Client: Which surface of the target, the STAS domain-containing protein from Cerasicoccus, does this binder cover? The binder is a minibinder. Here are the two sequences.
Target sequence: MKLNIDSIELSNGRITCFLNGVLDTNTSLQFDEYIHTRLSPKVKAVALDLKDLNYISSAGLRSFAKLRREMTSRGGQLVFANLSPQVEKVFDIVKAIPLREVFSSTAEMDAYLKNVQEGV
Starting binder sequence: GLSVEEQIAAETAERYRLADIWMEEVQQMSIMRENPPGSPEYEAALARYRELSAEYDRRYAALQRAIARRLQ

Consultant: It covers a patch built mostly from neighbouring strands of the target. The middle is greasy: target Ile8, Leu10, Phe18, Ala45, Val46, Ala47, Val79 and Ala81. Around it lie polar and charged residues: Asp6, Ser11, Asn12, Arg14, Thr16, Asp49, Lys51, Asp52 and Gln77.

Two binder helices meet this patch. On helix 1, Trp22, Met23, Val26 and Met29 sit over the greasy middle, while Glu25, Arg33 and Glu34 pair with target Arg14, Asp6 and Lys51. On helix 2, Tyr56, Asp57 and Tyr60 reach Arg14, Ser11 and Asn12. Structures and outcomes alike are computed, not measured at the bench, so whether any of these designs binds is unknown. Each trial is compared with the template, meaning the best design so far.

Client: Trial 1 is Ser30 to Thr, on helix 1. What does the extra methyl group do?

Consultant: Almost nothing overall: the variant is predicted to perform about the same, and the template stays as it is. Ser30 makes only slight contact with target Asp49 and Lys51. Thr30 gains hydrogen bonds to Asp49 and Asn82 and rests against Lys51, while binder Glu34 also touches Lys51. The contacts don't explain why these additions bring no predicted gain.

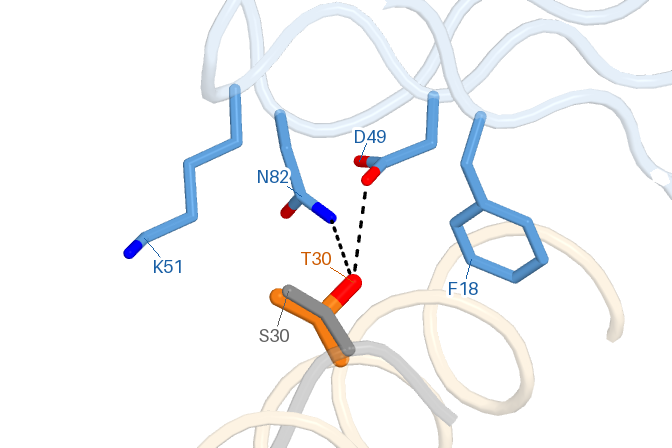
Ser30 to Thr, with the old side chain in gray, the new one in orange and target residues Phe18, Asp49, Lys51 and Asn82 in blue. The close-ups each come from a single predicted structure, whose polar contacts are dashed; the text follows the consensus of the predictions, so the two can differ.

Client: Trial 2 moves to helix 2, with Tyr60 to Ser. What happens there?

Consultant: A predicted loss, so Tyr60 stays. Its ring lies against target Asn12, and Ser60 hardly reaches that residue. Binder Tyr56 now touches Asn12, but this doesn't make up the difference. The likely reason is size: serine is too small to cover what the tyrosine ring covered.

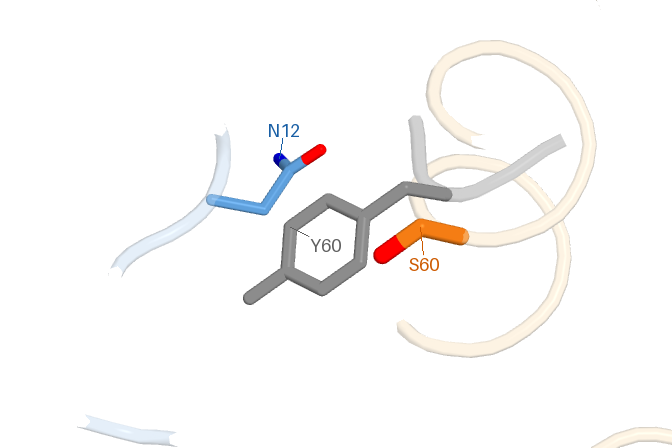
Tyr60 to Ser, beside target residue Asn12.

Client: Trial 3 is Tyr56 to Arg, also on helix 2. Does a long, charged side chain suit that spot?

Consultant: It underperforms in silico by a wide margin, and the edit is dropped. Tyr56 lies against target Arg14. With arginine there, the model gives no reliable placement, so no new contacts can be read. A plausible reason is charge, since the edit brings a second positive group up to Arg14.

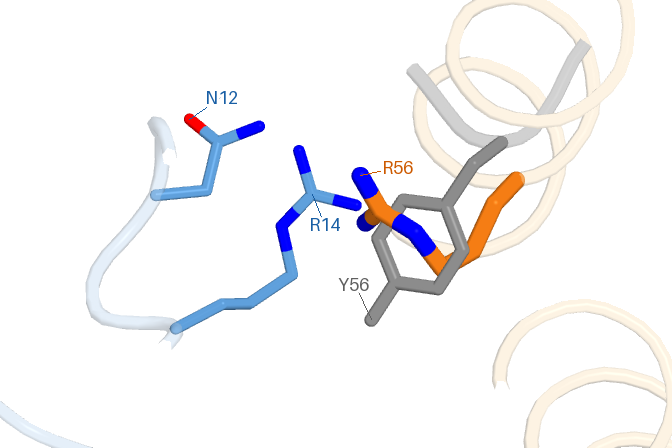
Tyr56 to Arg, near target residues Asn12 and Arg14.

Client: Trial 4 makes two edits on helix 1 together, Trp22 to Ile and Arg33 to Leu. How does the pair do?

Consultant: The pair brings a large predicted loss, and neither edit is kept. Trp22 covers a broad stretch of the target, from Leu10 and Arg14 across Ala45, Val46 and Ala47 to Val79, and hydrogen-bonds to Thr16. Arg33 forms a salt bridge with Asp6 and lies along Phe18. Neither replacement has a dependable modelled position. Isoleucine is smaller than tryptophan and leucine can't pair with Asp6, so either edit could be responsible; the trial doesn't separate them.

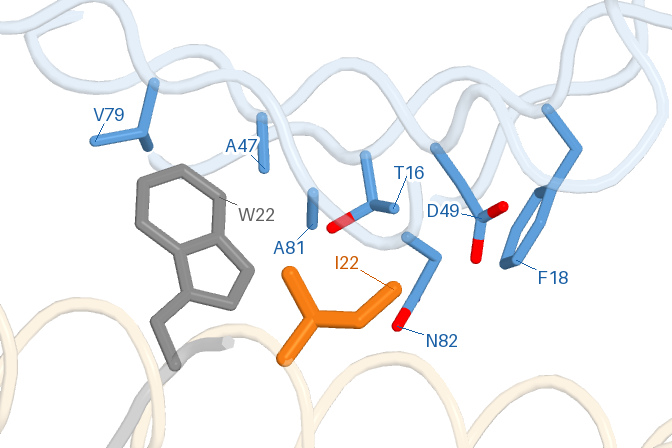
Trp22 to Ile and Arg33 to Leu, with target residues Thr16, Phe18, Ala47, Asp49, Val79, Ala81 and Asn82.

Client: Trial 5 is Arg15 to Leu, near the start of helix 1. What is Arg15 doing?

Consultant: The edit underperforms the template in silico, so Arg15 is retained. Its listed contact is a hydrogen bond from its backbone to target Gln77, and in the variant that contact is no longer placed with confidence. Because the backbone makes the bond, the side chain's part in this result is unclear, and the contacts don't settle it.

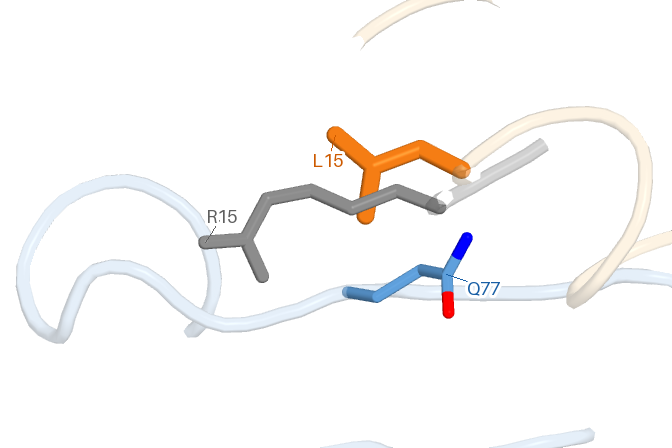
Arg15 to Leu, beside target residue Gln77.

Client: Trial 6 is Met29 to Glu, in the middle of helix 1. Can that position take a charge?

Consultant: Not according to the predictions, which show a large loss; the template keeps Met29. The methionine sits among target Ile8, Leu10, Thr16 and Phe18, a mostly greasy setting. Glu29 gets no trustworthy position. The probable cause is polarity, as a negative charge has little to gain among such side chains.

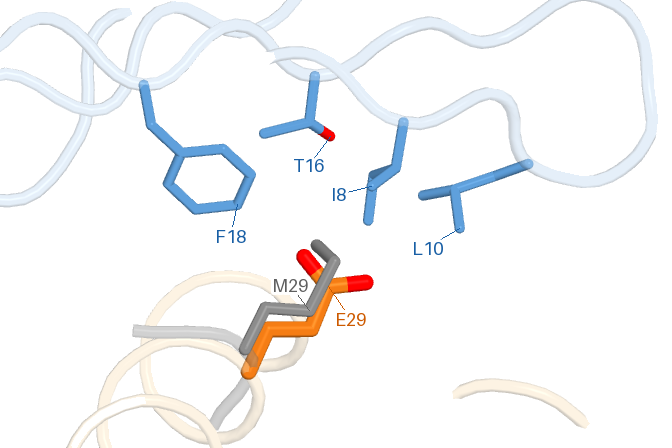
Met29 to Glu, among target residues Ile8, Leu10, Thr16 and Phe18.

Client: Trial 7 goes the other way, Glu25 to Met, swapping a charge for a greasy side chain. What is the result?

Consultant: Far weaker predicted performance, and Glu25 remains. It forms a salt bridge with target Arg14. Methionine has no charge to offer in return, which probably accounts for much of the loss, though the variant's interface isn't modelled clearly enough to show what Met25 does instead.

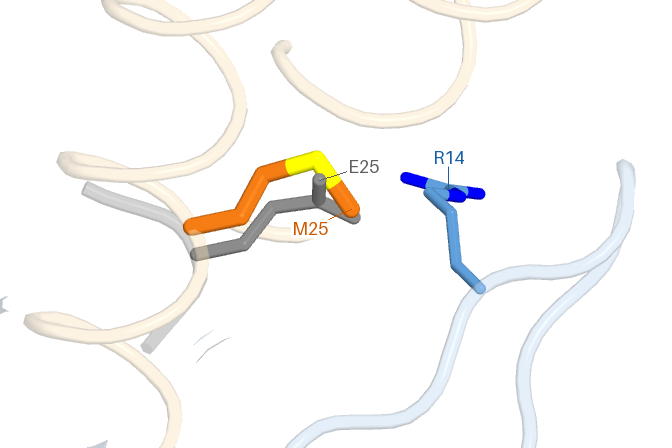
Glu25 to Met, facing target residue Arg14.

Client: Trial 8 pairs Trp22 to Asp with Tyr56 to Thr, one edit on each helix. What do the predictions say?

Consultant: Again a large predicted loss, with both edits left out. Trp22 covers the greasy centre and Tyr56 lies against Arg14; the variant has no confident position for either replacement. Aspartate puts a charge where a broad aromatic ring was, and threonine removes another ring. Both changes look unfavorable, but the trial can't divide the loss between them.

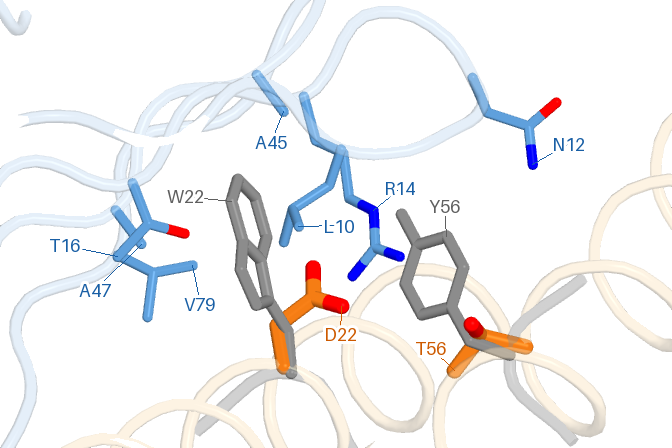
Trp22 to Asp and Tyr56 to Thr, laid onto the earlier design's pose, with target residues Leu10, Asn12, Arg14, Thr16, Ala45, Ala47 and Val79.

Client: Trial 9 is Met23 to Ile, on helix 1. One greasy side chain replaces another, so does it register?

Consultant: It does, as a plain predicted gain, and Ile23 enters the template. Met23 rests against target Val79, and Ile23 does the same. The contact list is unchanged, so it doesn't explain the improvement. One possibility is that isoleucine's stiffer, branched side chain gives up less freedom when it settles there.

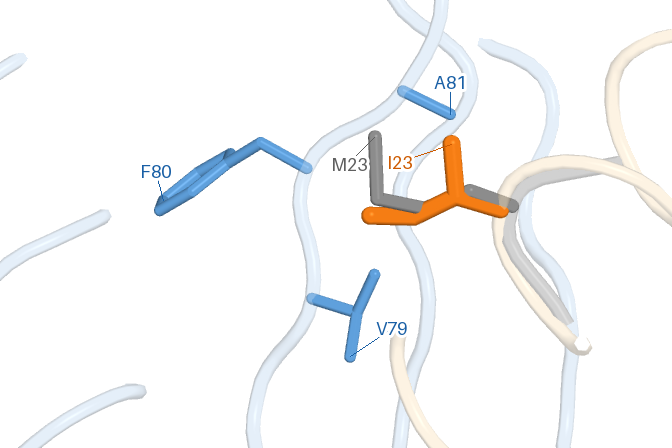
Met23 to Ile, near target residues Val79, Phe80 and Ala81.

Client: Trial 10 combines Glu34 to Arg on helix 1 with Tyr56 to Phe on helix 2. Where does that land?

Consultant: Below the template in silico, so both edits are set aside. Glu34 touches target Lys51, with Asp52, another negative residue, close by. Arg34 still lies against Lys51, but now positive meets positive, a likely handicap. Phe56 keeps its contact with Arg14, while the backbone hydrogen bond from Arg15 to Gln77 disappears. With two edits together, the loss can't be assigned to either.

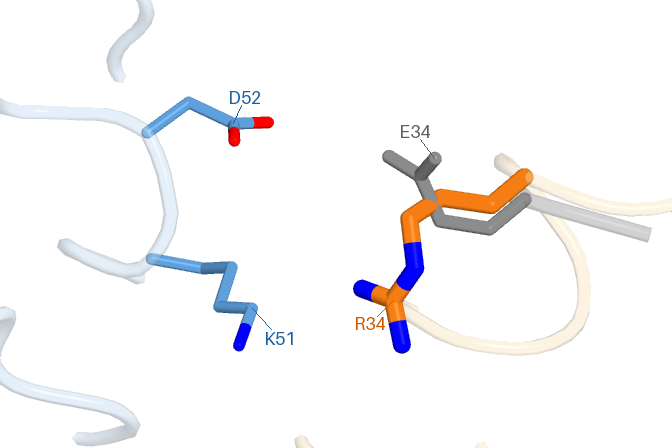
Glu34 to Arg, from the trial that also carries Tyr56 to Phe, with target residues Lys51 and Asp52.

Client: Trial 11 is another pair, Met29 to Leu on helix 1 and Tyr49 to Phe on helix 2. How does it compare?

Consultant: It outperforms the template in silico, a plain gain, and both edits are carried forward. Leu29 keeps the contacts with target Ile8 and Phe18 but gives up those with Leu10 and Thr16. Phe49 now lies against Leu10, which Tyr49 only grazed. Elsewhere, Trp22 loses its touch on Ile15. Both new side chains are greasy and suit this part of the target, but how much each contributes is unknown.

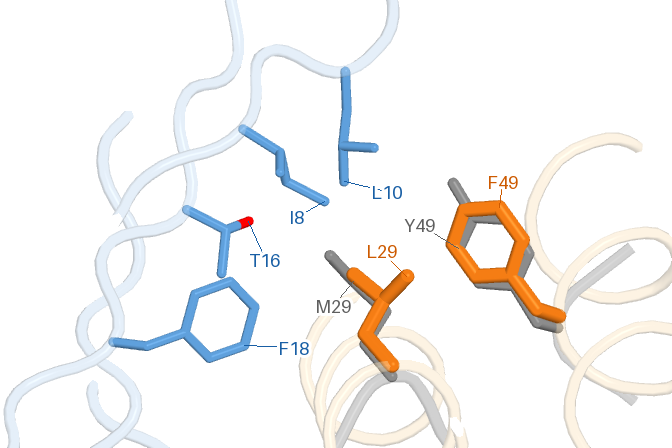
Met29 to Leu and Tyr49 to Phe, with target residues Ile8, Leu10, Thr16 and Phe18.

Client: Trial 12 is Val26 to Gly, on helix 1. How much does that small side chain matter?

Consultant: A great deal, it seems: the predicted loss is large, and Val26 stays. Valine sits against target Thr16, Asp49 and Ala81. Glycine, with no side chain beyond a hydrogen, leaves only faint contact with Phe18 and Asp49. The lost bulk is the likely reason, and glycine also tends to loosen a helix.

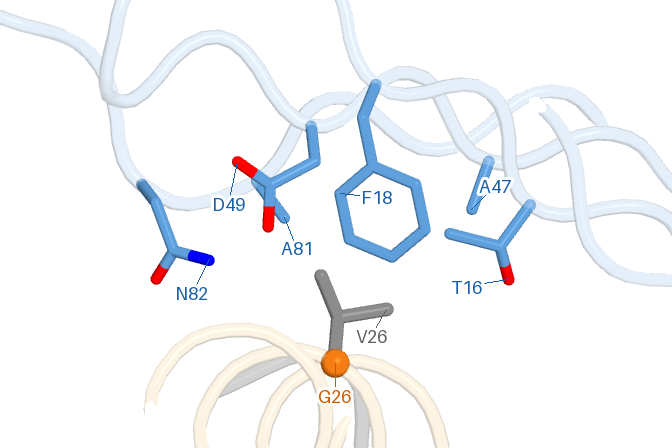
Val26 to Gly, with target residues Thr16, Phe18, Ala47, Asp49, Ala81 and Asn82.

Client: Trial 13 puts Asn at the same position and adds a ring nearby: Val26 to Asn with Ser30 to Tyr. Does that work?

Consultant: No, the pair falls far short of the template in silico and isn't adopted. Asn26 hydrogen-bonds to target Thr16 but loses Asp49 and Ala81. Tyr30 reaches Lys51 and Asp52, with a hydrogen bond to Asp52, yet Glu34 loses its salt bridge with Lys51. The larger ring may crowd that edge, but the trial doesn't show which edit costs more.

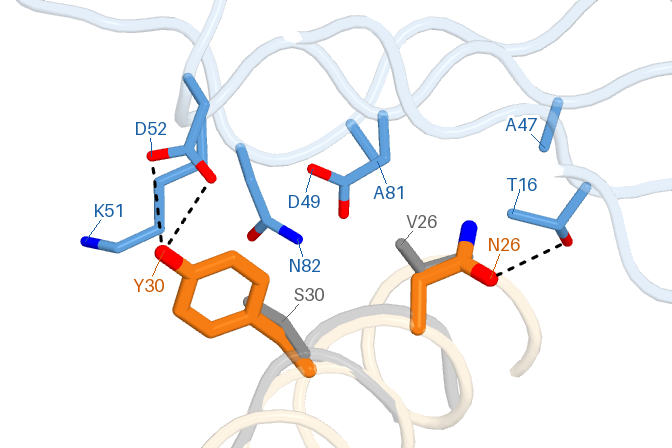
Val26 to Asn and Ser30 to Tyr, with target residues Thr16, Ala47, Asp49, Lys51, Asp52, Ala81 and Asn82.

Client: Trial 14 returns to Ser30 to Thr, now in the updated template. Does the new background change the answer?

Consultant: The prediction is level with the template once more, and Ser30 stays. Thr30 lies against target Lys51, but this time it shows no hydrogen bond to Asp49 or Asn82. Serine and threonine differ by one methyl group, and this position appears indifferent to it.

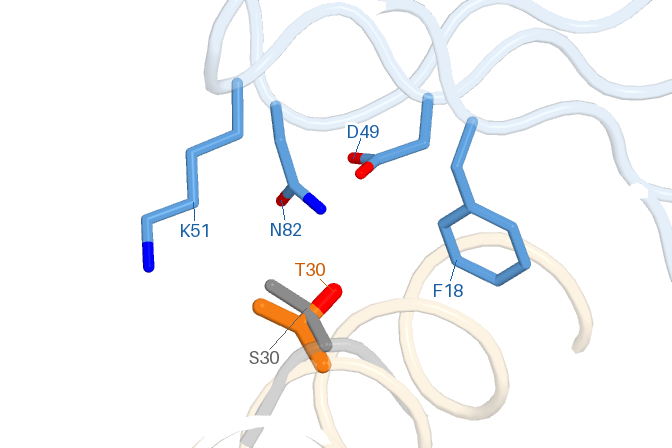
Ser30 to Thr in the updated template, with target residues Phe18, Asp49, Lys51 and Asn82.

Client: Trial 15 is Trp22 to Phe, at the centre of helix 1's contact. Is a smaller ring enough?

Consultant: More than enough: this is a large predicted gain, and Phe22 joins the template. It keeps the contacts Trp22 has with target Leu10, Arg14, Ala45, Val46, Ala47 and Val79, and gives up only the hydrogen bond to Thr16. Nearby, Ser30 gains a hydrogen bond to Asp49. Perhaps the smaller ring fits this greasy surface with less strain, though the contacts alone don't account for so large a change.

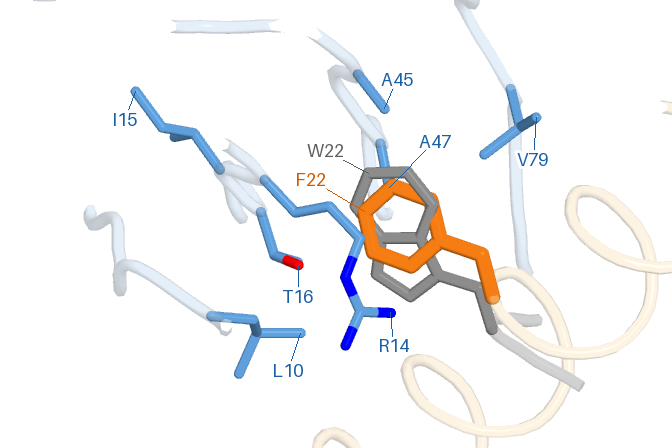
Trp22 to Phe, with target residues Leu10, Arg14, Ile15, Thr16, Ala45, Ala47 and Val79.

Client: Trial 16 is Val26 to Leu, a slightly longer greasy side chain. Does it fill the site better?

Consultant: It touches more but performs far worse in silico, so Val26 holds its place. Leu26 keeps valine's contacts with target Thr16, Asp49 and Ala81 and adds Ala47. Meanwhile, Ser30 loses its hydrogen bond to Asp49, and Glu34 no longer rests against Lys51. The added length probably disturbs the fit around it.

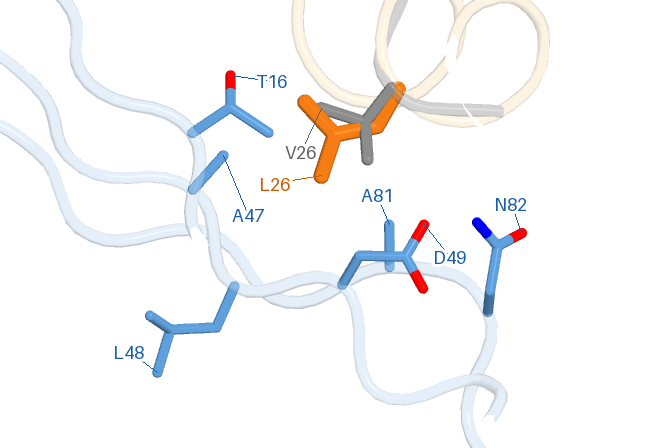
Val26 to Leu, with target residues Thr16, Ala47, Leu48, Asp49, Ala81 and Asn82.

Client: Trial 17 is Phe49 to Trp, on helix 2. What does the larger ring bring?

Consultant: No real change is predicted, and Phe49 is kept. Trp49 only skims target Leu10, where Phe49 rests firmly, but Leu29 on helix 1 now touches Leu10 instead. That exchange may be why the two come out level.

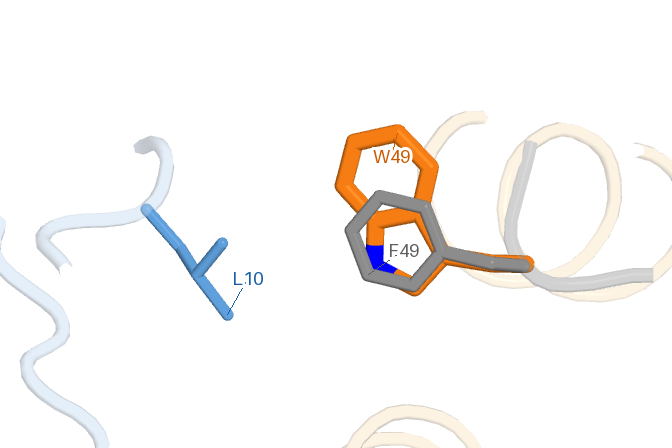
Phe49 to Trp, beside target residue Leu10.

Client: Which design stands as the best overall, and what is its sequence?

Consultant: It is the template from trial 15, carrying Trp22 to Phe, Met23 to Ile, Met29 to Leu and Tyr49 to Phe. It far outperforms the starting design in silico, and its interface is modelled with confidence.
Final binder sequence: GLSVEEQIAAETAERYRLADIFIEEVQQLSIMRENPPGSPEYEAALARFRELSAEYDRRYAALQRAIARRLQ

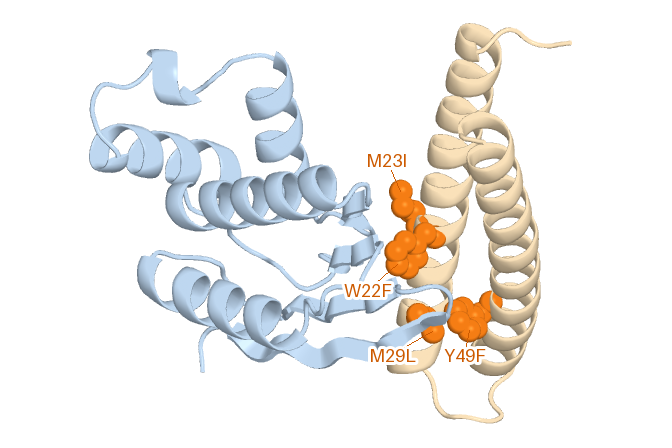
The whole final complex, target in pale blue and binder in pale orange, with the side chains that differ from the start as orange spheres.

Client: What, then, does this target want from a binder?

Consultant: The predictions favor a greasy core on helix 1 with charges matched around it. Position 22 wants an aromatic ring, and Phe is preferred to Trp; Ile and Asp fared badly there, though each came with a second edit. Position 26 wants valine's size: Gly is too small and Leu apparently too long, while Asn failed only in company. Position 23 favors Ile over Met. Position 29 should stay greasy, as Glu there is costly; Leu is in the best design, but its gain is shared with Phe49.

At the rim, the predictions favor keeping Glu25 opposite target Arg14. Arg33 opposite Asp6 and Glu34 opposite Lys51 also look sensible, though both were edited only in pairs. On helix 2, Tyr60 covers Asn12 better than Ser does, and Tyr56 is best left alone: Arg beside Arg14 is strongly disfavored, and Phe and Thr were tried only alongside other edits. Asp57, which hydrogen-bonds to Ser11 and Asn12, was never varied. Position 30 accepts Ser or Thr, and position 49 accepts Phe or Trp.

What to avoid is a charge in the greasy centre, a like charge facing Arg14 and, probably, one facing Lys51. Nor is more contact always better, as Leu26 shows.